# A nanobody against the helix and strand of an ACT domain

This site asks a binder to deal with two kinds of chemistry at once. Hydrophobic side chains from a helix and a nearby strand favor burial, while the charged and polar groups beside them give up water only at a cost. The target is the ACT domain-containing protein ACR from commelinids, possibly a single domain of it, and the binder is a nanobody. Every structure and binding effect described here is a computed prediction, not a measurement.

Target sequence: MISLPNIVDVDIATHIEIHDDGPERSLLLVETADRPGLLIDLVKIISDNSVTVQSGEFDTEGLLAKAKFHVSYRGKPLIKSLKDVIVNSLRYYLRRPTTEDASF

Starting nanobody: QVQLVESGGGLVQAGGTLKLSCAASGSLSSFFLIAWYRQAPGKQRELVASIVNGVVKSYADSVKGRFTISKDNAENTLYLRMNSLKPEDTAVYYCKALEIRPDGDYDYWGQGTQVTVSS

Numbering runs sequentially along each chain and follows no antibody scheme. Edits are always in the nanobody, and target residues are marked as such. Each mutant is built on and compared with the baseline, the best design so far.

At the outset, CDR1 meets the target helix at I40, V43 and K44, and CDR3 also reaches K44. CDR2 spans the helix and the target strand running from V53 to T60. Framework residues D61 and K64 hydrogen-bond to target T60.

## CDR2, CDR3 and the helix

The first edit is V52F, in CDR2, where the valine rests against target L39 and V43. It is predicted to hurt binding. The mutant has no reliable placement on the target, probably because a phenyl ring needs more room than the helix leaves here.

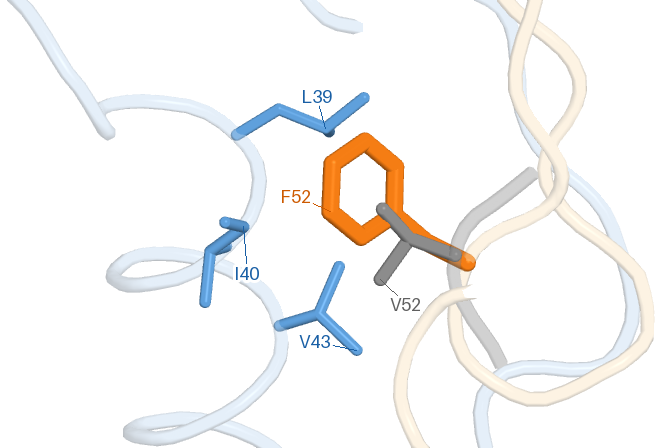
V52F beside target L39, I40 and V43, with the old side chain in gray, the new one in orange and target residues in blue. Throughout, dashed lines are the polar contacts of just the one model drawn; the discussion ignores those that don't recur across predictions.

I100L changes a CDR3 isoleucine that lies against target K44. Following the edit, predicted binding is about the same. Leucine keeps that contact, suggesting that either isomer can cover the lysine's hydrocarbon stem. The baseline keeps isoleucine.

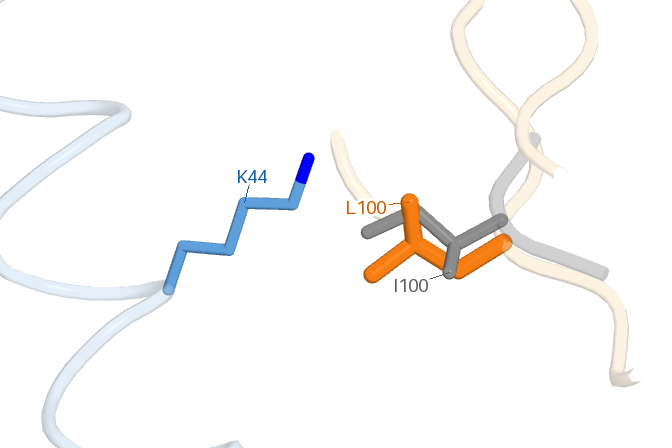
I100L beside target K44.

V56F replaces the CDR2 valine that sits between target L39 on the helix and G56 and F69 on the strands. The edit weakens modelled binding, and the complex becomes uncertain. A target glycine lets a neighbor approach closely, and the space may suit valine while being too shallow for a ring.

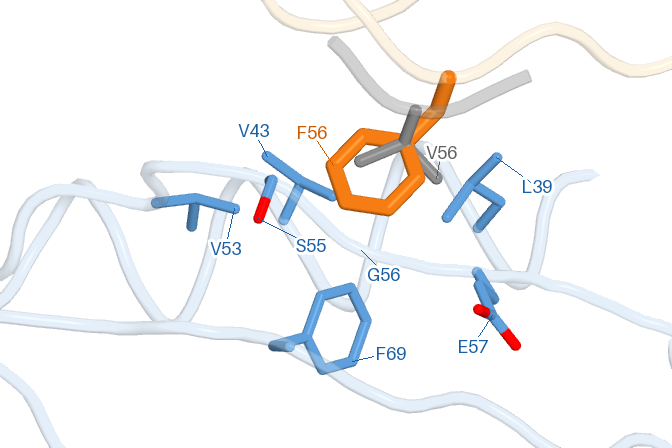
V56F with target L39, G56, F69 and their neighbors.

Next comes N53M+V56D, in CDR2. N53 contacts target V43, and V56 fills the hydrophobic spot just described. Binding drops, per the model, with no dependable binding position left. Burying a carboxylate by target L39 and F69 would be costly, though the methionine may share the blame.

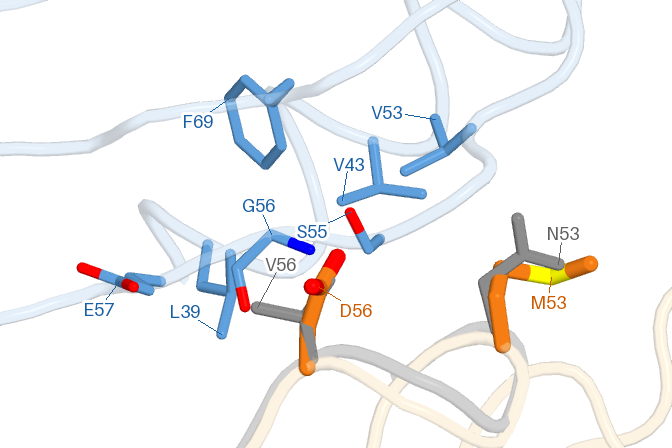
N53M+V56D laid onto the earlier design's pose, near target L39, V43, G56 and F69.

Consider D105S, at a CDR3 aspartate that forms a salt bridge with target K44. It makes little difference to predicted binding. Serine finds no lasting partner, and the nanobody's I100 also loses its contact with that lysine. The bridge may be worth little because water competes for both charges. The baseline retains D105.

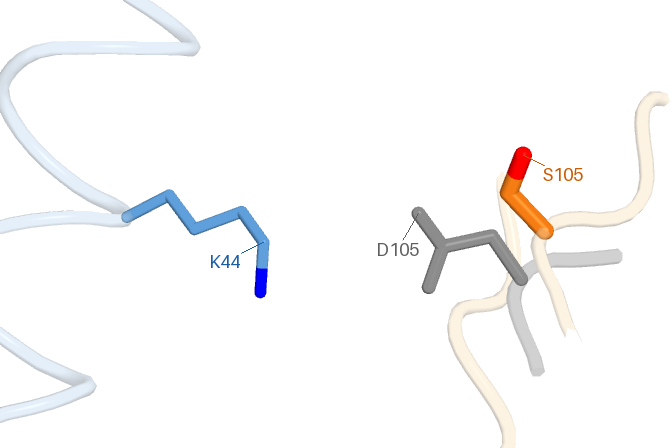
D105S beside target K44.

N53W+D105W puts tryptophans in place of the asparagine at target V43 and the aspartate paired with target K44. With both edits, computed binding is reduced, and the model cannot settle on a complex. Since losing the aspartate was tolerated, added bulk is the likelier cause, but this pair cannot show at which position.

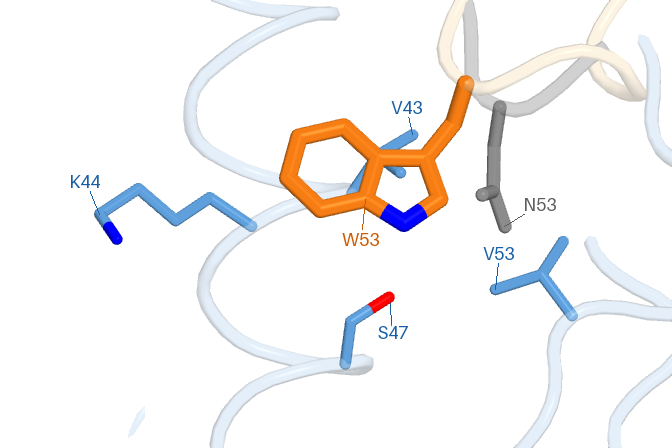
The N53W edit near target V43, K44, S47 and V53.

## The strand edge and the flanks of CDR2

V55H+V56S alters neighboring CDR2 valines: V55 lies along target V53, Q54 and S55, and V56 meets target L39, G56 and F69. The pair leaves predicted binding roughly unchanged. However, the nanobody now sits differently, with S56 hydrogen-bonded to the backbone of target D48 and H55 making no consistent contact. This is therefore no evidence that polar residues suit the original site, and the baseline stands.

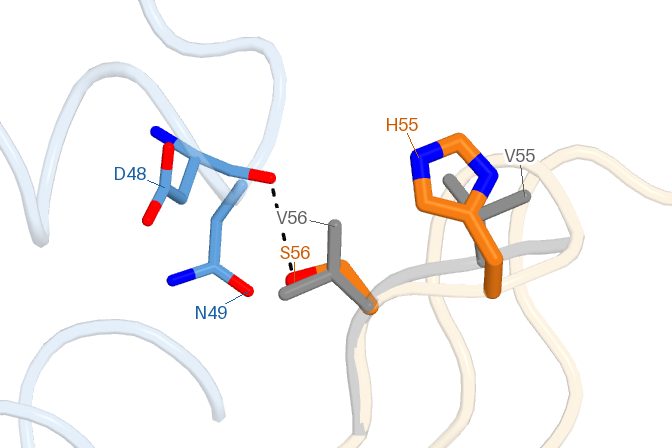
V55H+V56S near target D48 and N49, with the old binder laid onto the new pose.

In L33M+V55L, the edits replace the CDR1 leucine on target I40 and the valine along the strand. Binding holds steady, per the model. Methionine keeps the I40 contact, while L55 only grazes target V53, Q54 and S55. Both positions appear to accept a similar nonpolar residue, though neither edit is kept.

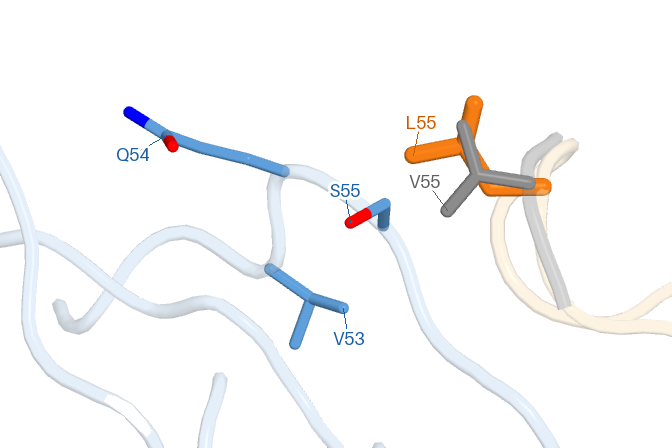
The V55L edit beside target V53, Q54 and S55.

N53F returns to the asparagine against target V43, this time alone. It hurts predicted binding, and no trustworthy complex emerges. A hydrophobic neighbor might seem to invite phenylalanine, but the position probably lacks room, or needs asparagine to shape the CDR2 turn.

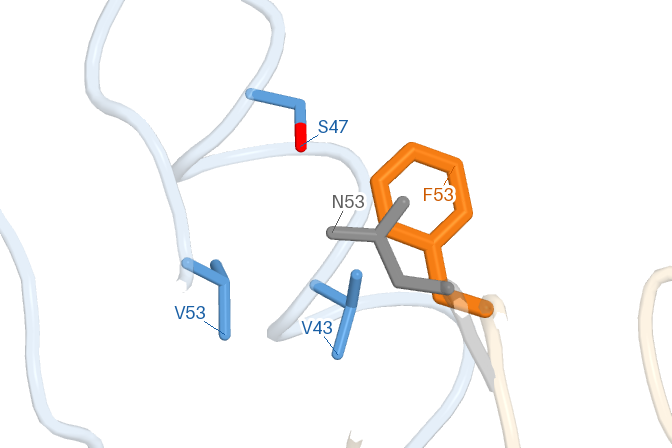
N53F near target V43, S47 and V53.

S58L enlarges a CDR2 serine in faint contact with target L39 and F58. After this edit, modelled binding is reduced and the nanobody's placement is unclear. The gap beside those hydrophobic residues may be too narrow for leucine.

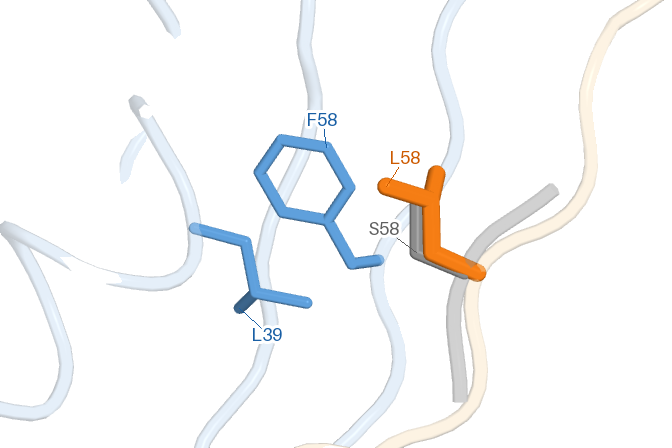
S58L beside target L39 and F58.

K57Y+L98I combines edits at a CDR2 lysine that brushes target F58 and a CDR3 leucine with no regular target contact. The pair strengthens predicted binding and becomes the baseline. Y57 only skims target G56 and F58, and I98 still has no steady partner. The contacts do not explain the gain, and neither edit can take sole credit.

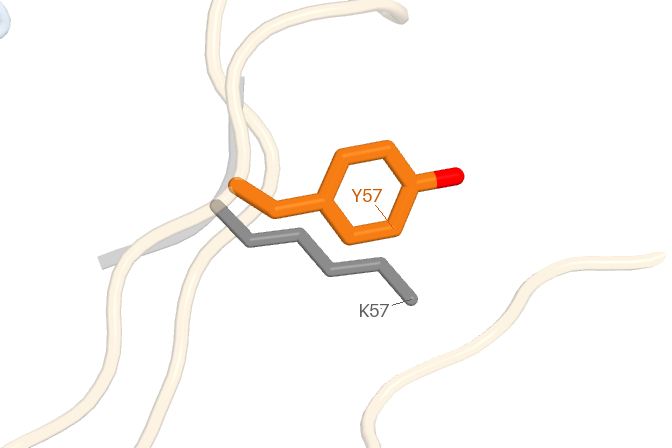
K57Y, with no target residue close enough to be drawn.

On this baseline, N53Y+V55W replaces the asparagine at target V43 and the valine along the strand edge. Binding falls sharply, per the model, which finds no convincing arrangement. Tyrosine may meet the same obstacle as phenylalanine at 53, and the tryptophan's share is unknown.

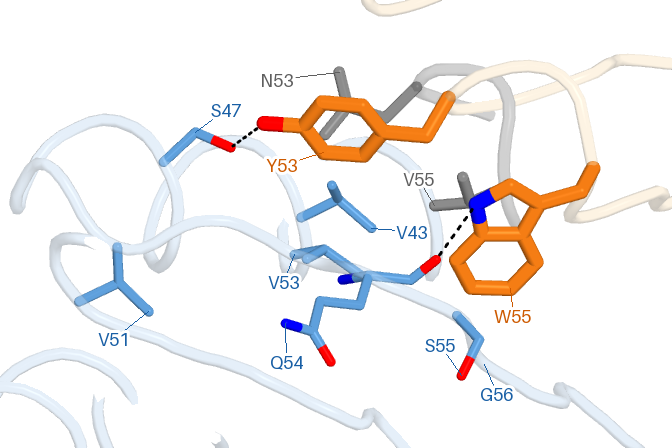
N53Y+V55W near target V43, S47 and V53 through G56.

Now take L33W, at the CDR1 leucine against target I40. It is predicted to hurt binding. Tryptophan still contacts I40, so the contacts alone do not explain the loss. Its rigid ring may fit less comfortably than leucine or methionine.

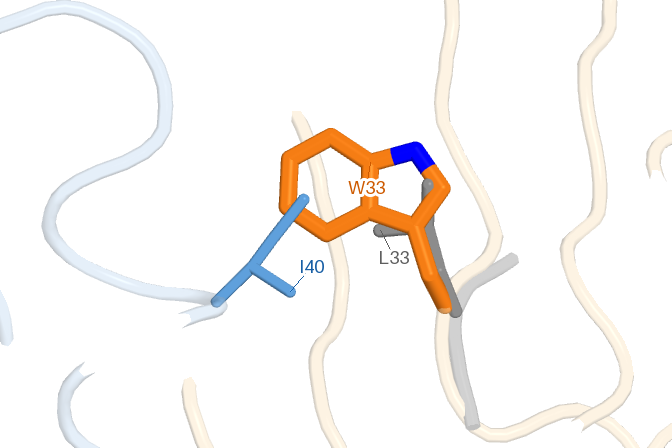
L33W beside target I40.

N53W, now on its own, again replaces the asparagine touching target V43. Following the edit, computed binding is greatly reduced, with no well-defined complex. Every replacement tried here is larger and more hydrophobic, and each belongs to a poorer mutant, consistent with a need for a compact or turn-friendly residue.

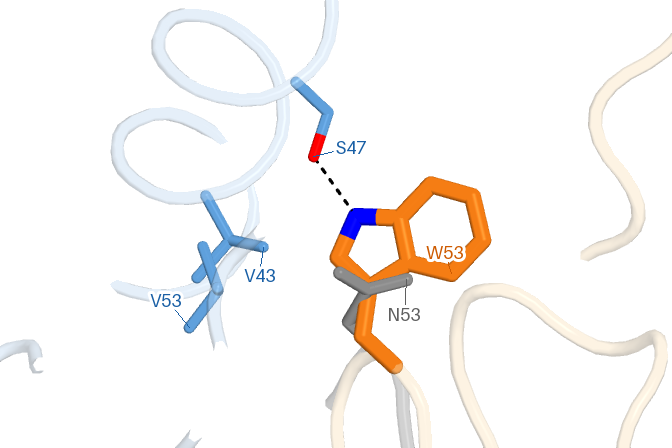
N53W near target V43, S47 and V53.

Y57L changes the recently added tyrosine, which lightly touches target G56 and F58. The edit weakens predicted binding severely and leaves the docking in doubt. Such slight contacts cannot account for this. Since lysine also supported a defined complex, leucine may disturb CDR2 itself, and the result does not show that tyrosine caused the earlier gain.

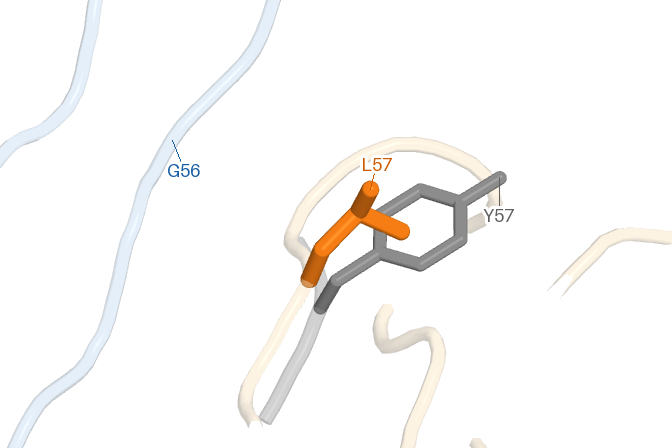
Y57L near target G56.

## CDR3 and the charged face of the helix

I100R puts a charge at the CDR3 isoleucine, which in this baseline only grazes target K44. Binding rises, per the model, and the mutant becomes the baseline. Arginine forms a salt bridge with target D48, one helical turn beyond K44. Its length and charge probably let it use a partner that isoleucine and leucine cannot, outweighing the loss of contact between nanobody F32 and target I40.

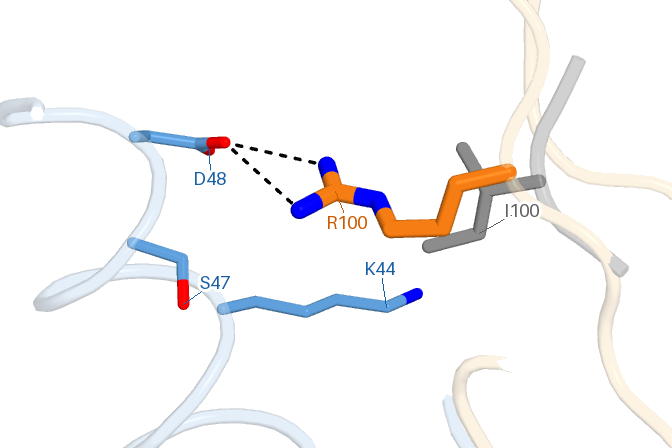
I100R near target K44, S47 and D48.

Turn to I98Q, at a CDR3 isoleucine with no persistent target contact. It helps predicted binding and is carried into the baseline. Glutamine hydrogen-bonds to target K44. Its amide likely offers the lysine an acceptor that neither leucine nor isoleucine has.

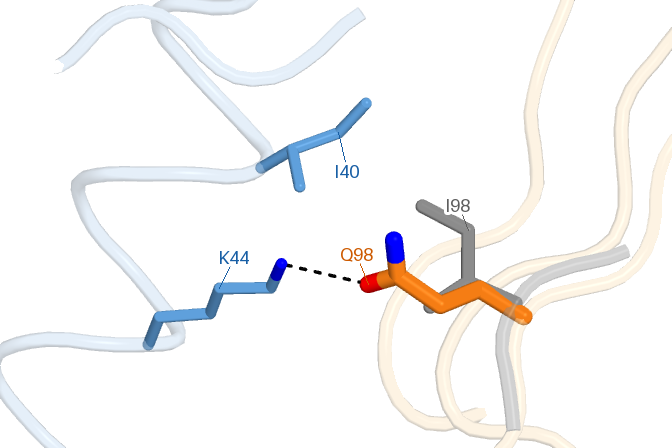
I98Q near target I40 and K44.

R100W replaces the arginine that runs along target K44 and pairs with target D48. With this edit, modelled binding is much reduced. Tryptophan lies against target K44, S47 and D48, and nanobody V55 gains contact with target V53. The salt bridge is gone, however, as are hydrogen bonds from nanobody K64 to target T60 and from K96 to the backbone of target F104. The ring probably covers charged groups without compensating them and shifts the wider interface.

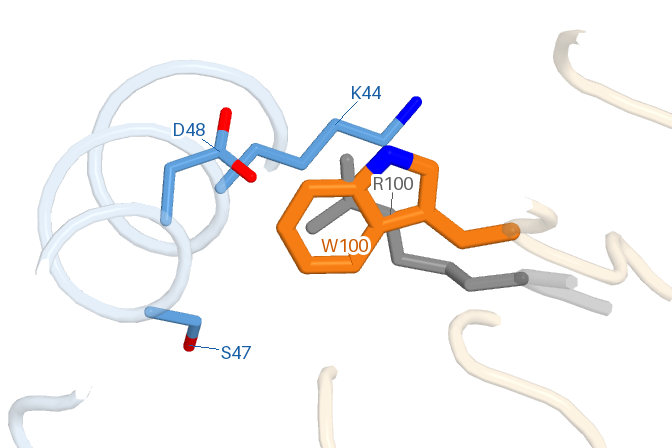
R100W near target K44, S47 and D48.

## The base of CDR2

S50T adds a methyl group to a serine that just reaches target L39. It weakens predicted binding. Threonine holds no stable target contact, and nanobody K64 loses its salt bridge with target D59. The extra branch may nudge CDR2 and the adjoining framework out of position, so serine stays.

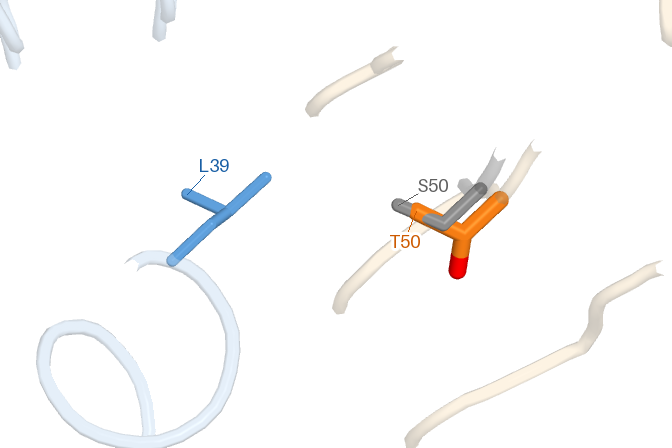
S50T beside target L39.

## The whole interface

The best design overall is K57Y+L98Q+I100R, with position 98 reached by way of isoleucine. Its predicted binding is far better than the starting nanobody's, and its interface is modelled with confidence.

Final sequence: QVQLVESGGGLVQAGGTLKLSCAASGSLSSFFLIAWYRQAPGKQRELVASIVNGVVYSYADSVKGRFTISKDNAENTLYLRMNSLKPEDTAVYYCKAQERRPDGDYDYWGQGTQVTVSS

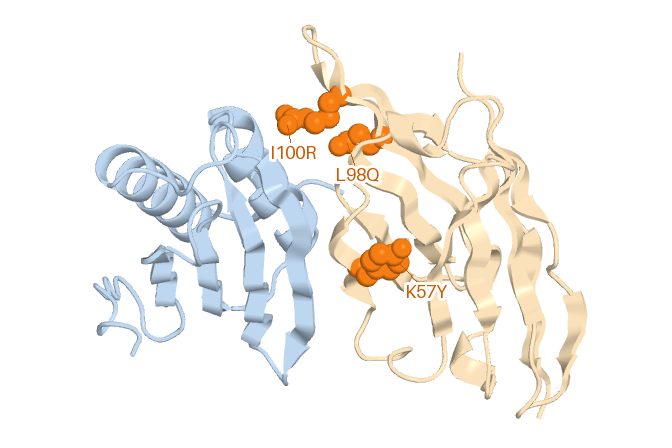
The final complex, with the target in pale blue, the nanobody in pale orange and side chains that differ from the start as orange spheres.

The predictions favor modest side chains over the target's hydrophobic patch of L39, I40, V43, G56 and F69. On the nanobody, that means valines at 52 and 56, leucine or methionine at 33, and valine or leucine at 55. They also favor keeping F32 against the helix, N53 at target V43, and small serines at 50 and 58. Tyrosine at 57 is much preferred to leucine, for reasons the contacts leave open.

At target K44 and D48, the predictions favor polar partners with enough reach: Q98 to accept a hydrogen bond from the lysine, and R100 to pair with the aspartate. D105 also pairs with target K44, although it was dispensable in the starting design. Farther out, nanobody D61 and K64 engage target T60, and K64 also pairs with target D59. Y37, R45, K96 and W109 surround the target's terminal F104. None of these outer positions was edited, so their importance is untested.

The main thing to avoid, according to the predictions, is added bulk, especially aromatic rings at nanobody positions 33, 52, 53, 56 and 100. This target appears to reward a close fit at its hydrophobic patch and matched polar groups along the charged face of its helix.